Student: A lysine stands out among the largely hydrophobic residues of this site, on an ArnR1-like winged helix-turn-helix domain-containing protein from Sulfolobaceae.

The target is: MMYEIEMVLNAIKEGAVNPGDAVIKTGLPRYEVLALFHILEELGLIEPIYSKGSHKAFRLTKKGEEILEGLKKGYELYIFVKPNPVQS

The starting nanobody is: EVQLVESGGGLVQPGGSLTLSCAASGFTFSSTPMAWYRQAPGKKRELVAGINSGGSTLYMDSVKGRFTISRDNAKNSVYLQMNSLRAEDTAVYYCARLLYMDAEIALPSHWGQGTLVTVSS

The predicted pose of the binder on its target:
């Protein structure tokens, strides 16, 4: 998972704008890339730059760029388990 | 050179208390988020508590109400007050310097050597 997070973030930094682009650039299974895009958006590491119907394009946030640079240096990302998983 | 030196670990009975300390050097401590992690034998290292540069804190659910993280920027130190200790709190406790911390993620960059806390009757 840590390697896949770095791979997808780096693909977006290098020009991937959607999960399809990231599948091509990373070679990861499509279902895994789709799940990672949802996770990365929820964590605030990527954000949509437009959305039309089912088509979304994404970019790294400033937070996403900082996390990617740390991952490239070999630092380990920790993700907290939230006590309230329902958003409202 | 970044250095983090933990102290205050030891053997304590269930229900007891300990205070861990971490002396930091080699970076601008007052602007840096800090955390305590722990690792029990055979388990992954897990976040226990974090504190940002402004003094805001977060805790894992299992330690809320029992543990308190604090910092003293004048002494370049971070502390973990542990009360109502339980056998499952037995672990090596590590002080960590964080590059990034918010409510969802942490990115530690440097670790201390750790201090052992054993909770046993």
């Amino acid at each position: 998972m840590m390697y896949e997070i770095e791979m997808v973030l780096n693909a977006i930094k290098e020009g991937a704008v959607n999960p399809g682009d990231a599948v091509i650039k990373t070679g990861l299974p499509r279902y895994e890339v789709l799940a990672l895009f949802h996770i990365l958006e929820e964590l605030g590491l990527i954000e949509p730059i437009y959305s039309k119907g089912s088509h979304k394009a994404f970019r790294l946030t400033k937070k996403g760029e900082e996390i990617l640079e740390g991952l490239k240096k070999g630092y380990e990302l920790y993700i907290f388990v939230k006590p309230n998983p329902v958003q409202s | 050179e970044v250095q983090l030196v933990e102290s205050g670990g030891g053997l304590v009975q269930p229900g007891g208390s300990l205070t861990l300390s971490c002396a930091a050097s080699g970076f601008t401590f007052s602007s840096t988020p800090m955390a305590w992690y722990r690792q029990a034998p055979g388990k992954k290292r897990e976040l226990v508590a974090g504190i940002n540069s402004g003094g805001s804190t977060l805790y894992m659910d299992s330690v809320k109400g029992r543990f308190t993280i604090s910092r003293d920027n004048a002494k370049n130190s971070v502390y973990l007050q542990m009360n109502s200790l339980r056998a499952e709190d037995t672990a090596v406790y590590y002080c960590a310097r964080l590059l990034y911390m918010d409510a969802e993620i942490a990115l530690p960059s440097h670790w201390g050597q750790g201090t052992l806390v054993t909770v046993s009757s």

How do they meet?

Tutor: All structures and binding outcomes here are computed predictions, with no assay behind them. Numbering is sequential along each chain; residues from 99 upward are the binder's, and lower ones the target's unless stated.

That lysine, Lys63, forms a salt bridge with Asp102 in the binder's CDR3 loop. The loop pairs with a target strand through backbone hydrogen bonds and rests side chains against neighboring helices. The binder's Tyr37 meets Tyr78, while its Leu47 and Leu58 meet Phe80.

Student: Leu107 lies against Ile67, Tyr75 and Leu77. What does Leu107 to Val do?

Tutor: Predicted binding is weaker, with no reliable pose. Valine may be too short for this hydrophobic patch.

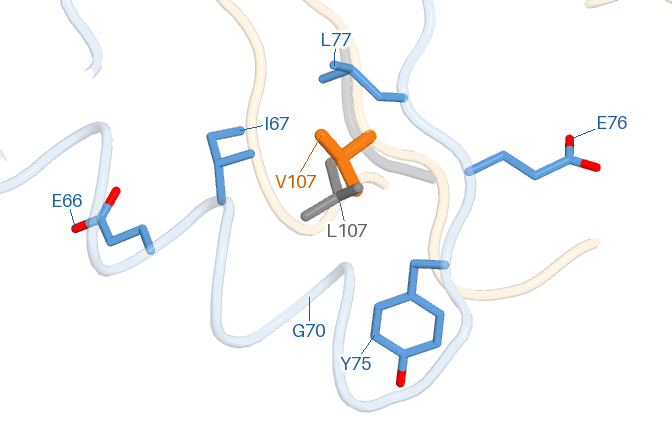
Leu107 to Val near Ile67, Tyr75 and Leu77, with the old side chain gray, the new orange and target residues blue. Here and below, any dashes link polar atoms that lie close in one sampled model; the description keeps to bonds found in a majority of the models.

Student: And Ala106 to Ile, where the backbone hydrogen-bonds to Tyr78?

Tutor: Computed binding goes down. The complex is too uncertain to show why.

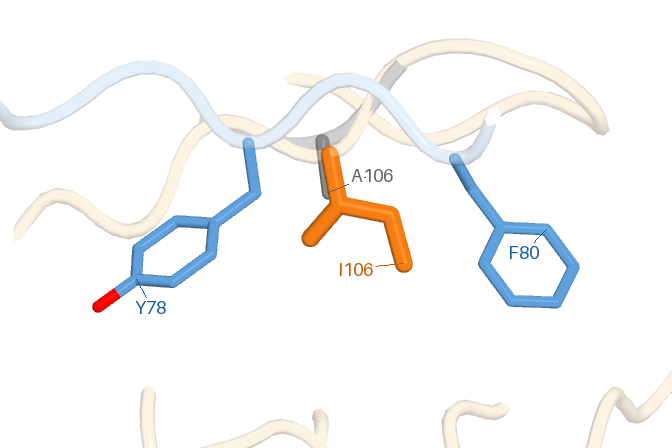
Ala106 to Ile beside Tyr78 and Phe80.

Student: Tyr100 touches Lys63 and Ile67, and Ala103 grazes Phe80. What about Tyr100 to Lys with Ala103 to Trp?

Tutor: The pair is predicted to diminish binding, and no dependable pose emerges. The new lysine might repel Lys63, but either swap could be responsible.

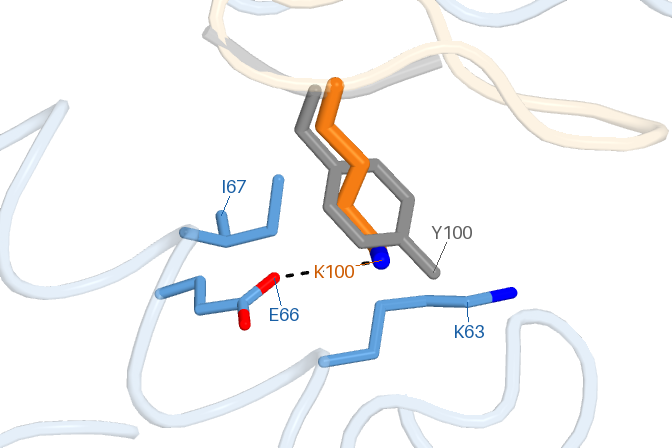
Tyr100 to Lys near Lys63, Glu66 and Ile67.

Student: Ile105 sits among Leu43, Lys63, Ile67, Leu77 and Ile79, and Pro108 against Tyr78. How do Ile105 to Met and Pro108 to Val fare together?

Tutor: This mutant is expected to be a stronger binder and becomes the parent for subsequent swaps. Met105 additionally reaches Leu45. Val108 keeps Tyr78 and adds a backbone hydrogen bond to Glu76, which framework Trp111 now also touches and hydrogen-bonds. Fuller packing and longer strand pairing could both contribute.

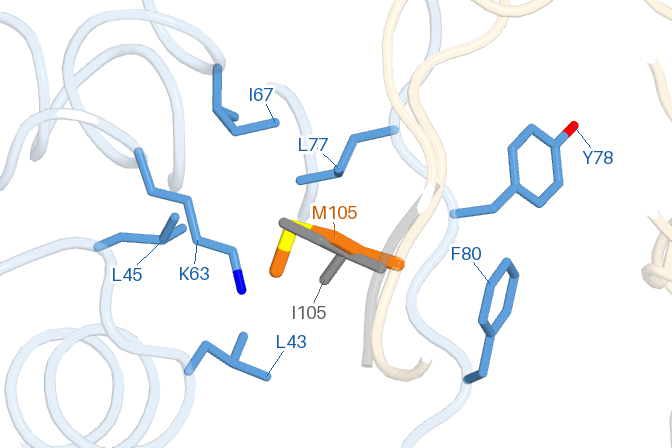
Ile105 to Met among Leu43, Leu45, Lys63, Ile67 and Leu77.

Student: Ala106 now touches Phe80 besides bonding to Tyr78. What about Ala106 to Trp?

Tutor: It is predicted to be damaging. Both contacts persist, but a salt bridge between Glu104 and Lys63 disappears. Perhaps the bulky ring shifts the loop.

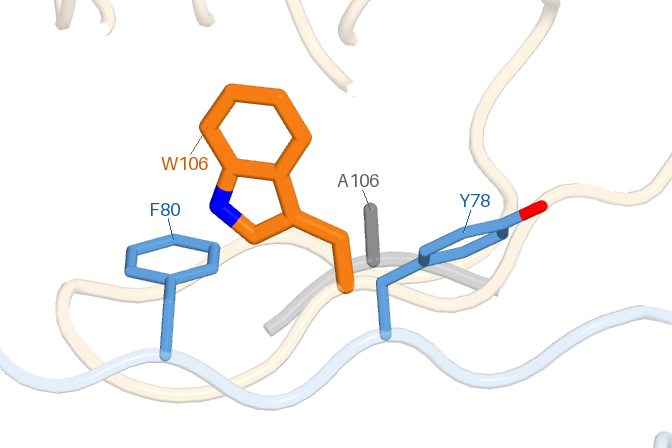
Ala106 to Trp beside Tyr78 and Phe80.

Student: Does Tyr100 to Ile matter, given the ring's contacts with Lys63 and Ile67?

Tutor: Predicted binding is about the same, so the parent stays. Ile100 touches Glu66 and Ile67, while Met105 loses Ile79. An aromatic ring seems dispensable here.

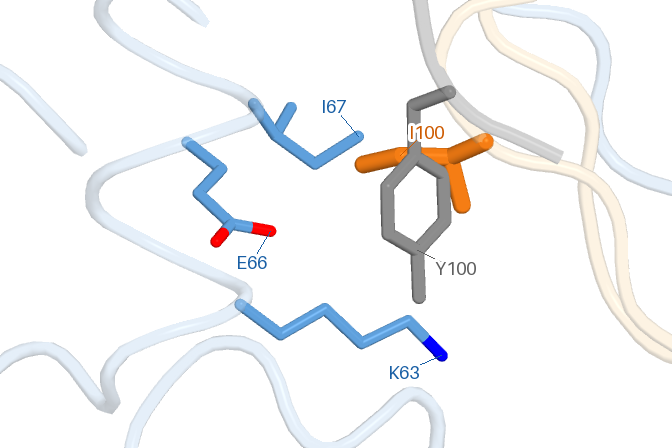
Tyr100 to Ile near Lys63, Glu66 and Ile67.

Student: Back at the alanine beside Tyr78 and Phe80, what does Ala106 to Met do?

Tutor: Computed binding goes up, making this the parent. Met106 keeps both contacts, though the binder's Leu58 loses Phe80. A flexible, unbranched chain may fit against that ring better than alanine, isoleucine or tryptophan.

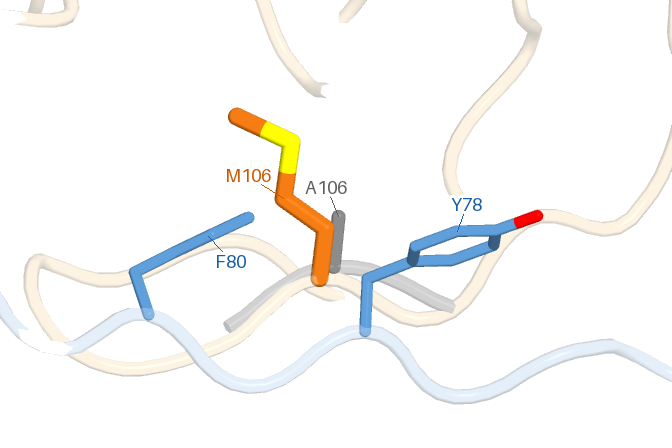
Ala106 to Met beside Tyr78 and Phe80.

Student: Asp102 pairs with Lys63, and Glu104 bonds to Phe80's backbone. How about Asp102 to Glu with Glu104 to Met?

Tutor: The mutant is expected to be a weaker binder. Both interactions survive and Met104 touches Leu43, but Leu107 loses a contact with Gly70. The loop may sit differently, through either swap.

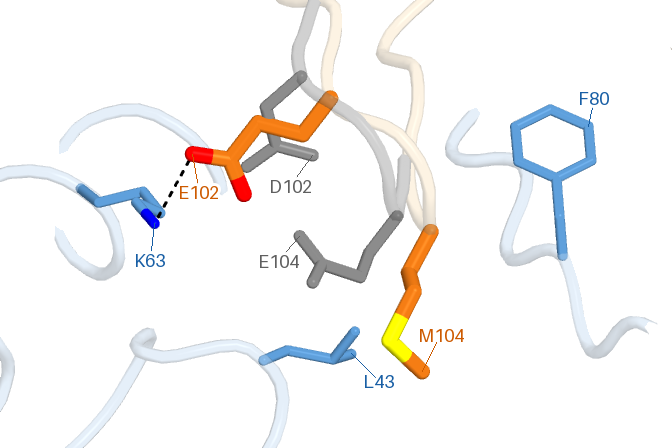
Asp102 to Glu and Glu104 to Met near Leu43, Lys63 and Phe80.

Student: And Asp102 to Gln alone, at that salt bridge?

Tutor: Predicted binding is weaker. Neutral Gln102 loses the bridge and only brushes Phe80; Met105 loses Lys63 and Ile79, and Leu107 loses Gly70. The charge pair probably helps seat the loop.

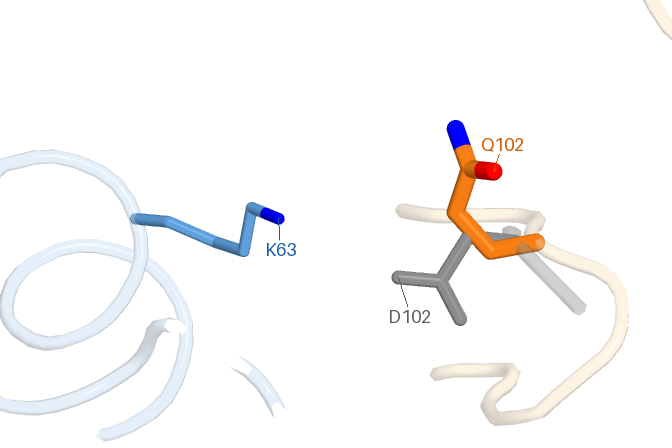
Asp102 to Gln beside Lys63.

Student: Met106 bonds to Tyr78 and leans on Phe80. What follows from Met106 to Ile?

Tutor: Computed binding goes down sharply. Those contacts remain, while Leu107 loses Gly70. Isoleucine has now trailed both alanine and methionine, suggesting that branching next to the backbone fits poorly here.

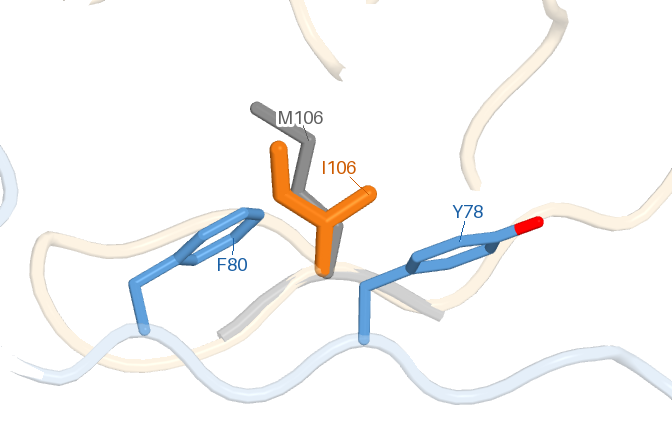
Met106 to Ile beside Tyr78 and Phe80.

Student: Val108 bonds to Glu76 and touches Tyr78. What about the reversal, Val108 to Pro?

Tutor: It is predicted to be very damaging. Proline still touches Tyr78 but has no backbone NH to donate, and both that bond and Trp111's bond to Glu76 vanish. This isolates a contribution from Val108, probably through strand pairing.

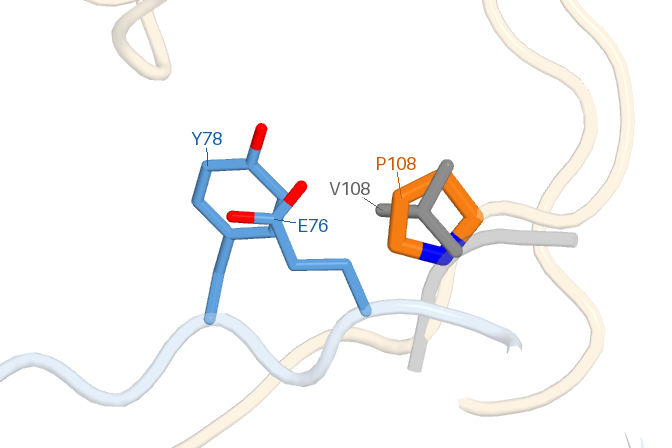
Val108 to Pro beside Glu76 and Tyr78.

Student: Along that same stretch of Glu76, Tyr78 and Phe80, what about Met106 to Val with Val108 to Asn?

Tutor: Predicted binding is far weaker, without a trustworthy pose. Valine branches like isoleucine, and asparagine is less suited to strands, so both are plausible causes.

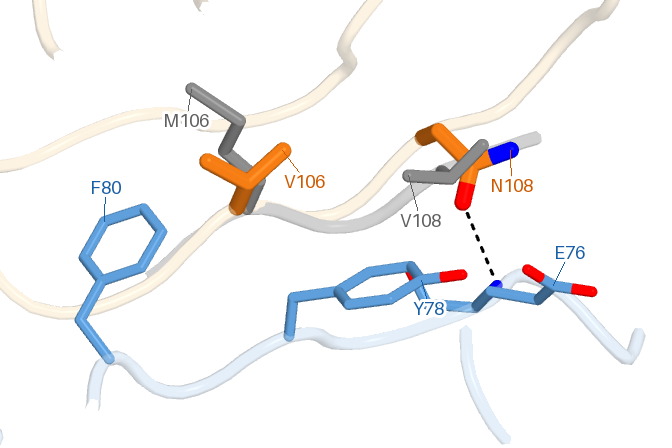
Met106 to Val and Val108 to Asn along Glu76, Tyr78 and Phe80.

Student: Leu99 rests on Tyr75. How does Leu99 to Ala fare?

Tutor: It is predicted to boost binding and joins the parent. Ala99 still touches Tyr75, so the contacts leave the gain unexplained.

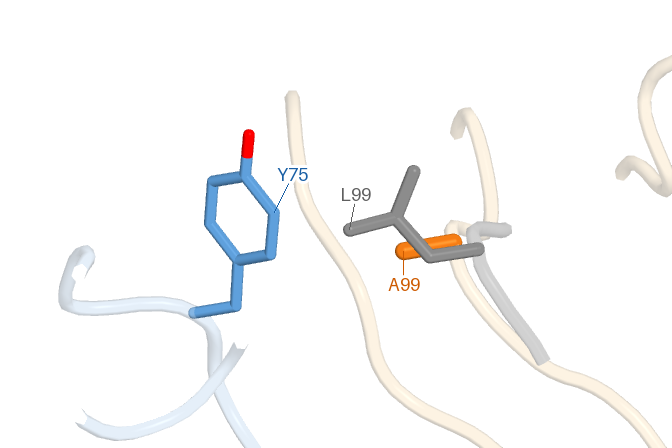
Leu99 to Ala beside Tyr75.

Student: Leu107 meets Ile67, Gly70, Tyr75 and Leu77, and Ser109 meets Tyr75. What about Leu107 to Arg with Ser109 to Lys?

Tutor: This mutant is expected to be a much weaker binder, and its placement is uncertain. Burying arginine's charge in a hydrophobic patch is likely costly, though the lysine may contribute.

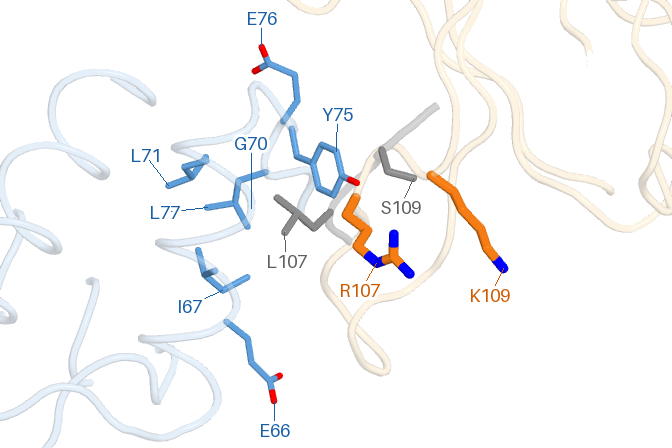
Leu107 to Arg and Ser109 to Lys near Ile67, Gly70, Tyr75 and Leu77.

Student: Ala103 skims Phe80, while Met106 holds Tyr78 and Phe80. What do Ala103 to Ile and Met106 to Trp do?

Tutor: Together they are predicted to diminish binding. Ile103 hardly reaches Phe80, and Trp106 keeps its backbone bond but loses Phe80. The earlier tryptophan mutant makes position 106 the likelier cause.

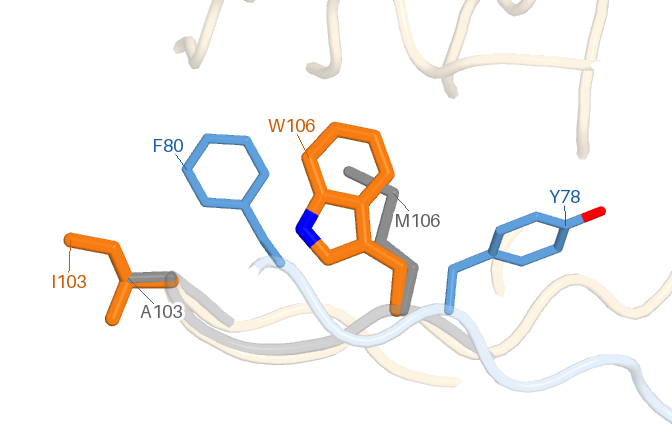
Ala103 to Ile and Met106 to Trp near Tyr78 and Phe80.

Student: And Ala99 to Phe, where alanine touches Tyr75?

Tutor: It is predicted to be tolerated, with little change, and the parent keeps alanine. Phe99 adds Glu69 and Gly70 to its contacts without evident benefit. Size alone therefore seems not to explain leucine's poorer showing.

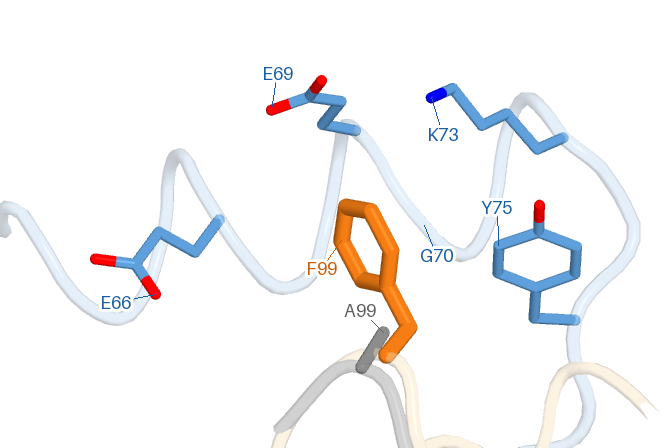
Ala99 to Phe near Glu69, Gly70 and Tyr75.

Student: What about Ala103 to Leu, at the edge of Phe80, with Leu107 to Phe, against Ile67, Gly70, Tyr75 and Leu77?

Tutor: Computed binding goes down. Leu103 remains peripheral, while Phe107 adds Leu71 and Glu76. Tyr100 hydrogen-bonds to Lys63 but loses Ile67, Met105 loses Leu45, and Glu104 touches Leu43 while approaching the like-charged Glu42. The larger ring may displace the loop, although neither swap is isolated.

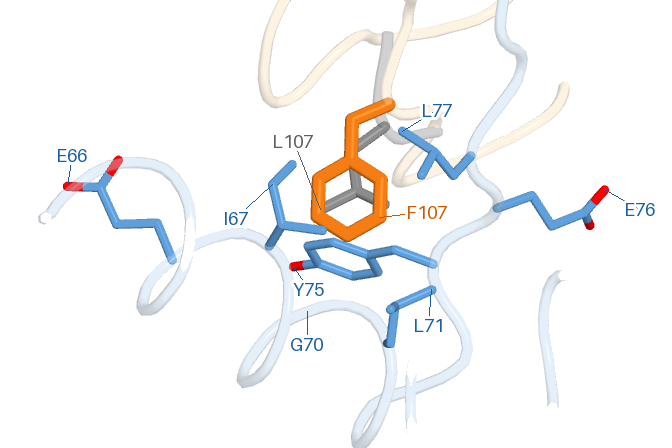
Leu107 to Phe among Ile67, Gly70, Leu71, Tyr75 and Leu77.

Student: Ala103 grazes Phe80, and Glu104 pairs with Lys63 and Phe80's backbone. How about Ala103 to Met with Glu104 to Ala?

Tutor: Predicted binding is essentially unchanged, so the parent stays. Met103 only brushes Phe80 and Lys82. Ala104 keeps the backbone bond without the salt bridge, suggesting that this bridge is dispensable.

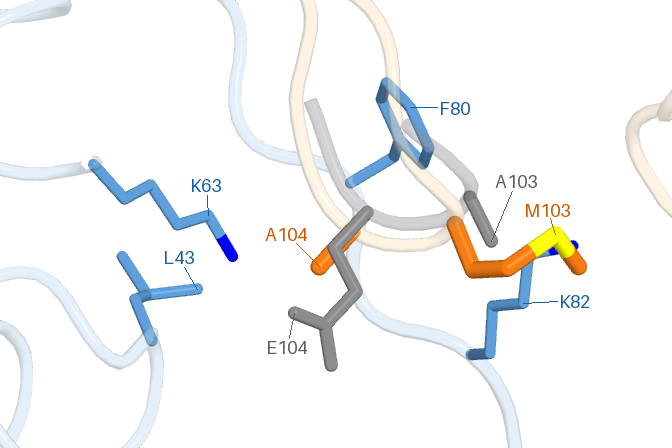
Ala103 to Met and Glu104 to Ala near Leu43, Lys63, Phe80 and Lys82.

Student: Which design ranks highest overall?

Tutor: The one carrying Leu99 to Ala, Ile105 to Met, Ala106 to Met and Pro108 to Val. It is expected to be a far stronger binder than the start, and its interface is confidently modelled.

Its sequence is: EVQLVESGGGLVQPGGSLTLSCAASGFTFSSTPMAWYRQAPGKKRELVAGINSGGSTLYMDSVKGRFTISRDNAKNSVYLQMNSLRAEDTAVYYCARLAYMDAEMMLVSHWGQGTLVTVSS

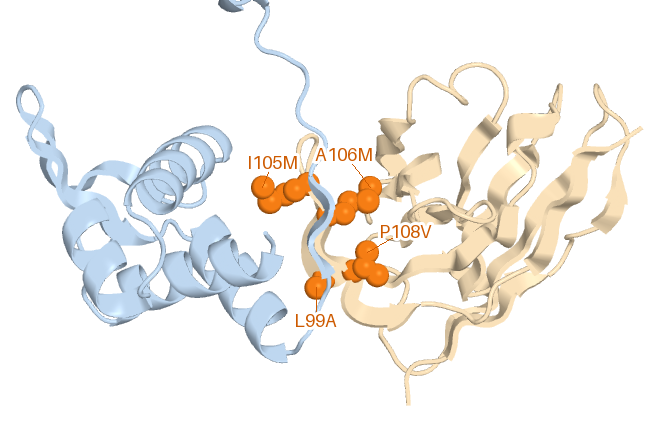
The final complex, with the target pale blue, the binder pale orange and side chains differing from the start as orange spheres.

Student: What does this target want from a binder?

Tutor: The predictions favor a loop whose backbone at 104, 106 and 108 pairs with Phe80, Tyr78 and Glu76. They favor flexible methionine at 106 against Phe80, leucine at 107 in the patch around Ile67, valine at 108 with its free backbone NH, and aspartate at 102 facing Lys63. Methionine at 105 fills the region by Leu43 and Leu45, though its separate contribution is unknown. Positions 99, 100, 103 and 104 allow some variety, with alanine preferred over leucine at 99.

The predictions disfavor proline at 108, isoleucine or tryptophan at 106, neutral glutamine at 102 and valine at 107. Judging from paired swaps, charge or extra bulk at 107 is probably also best avoided.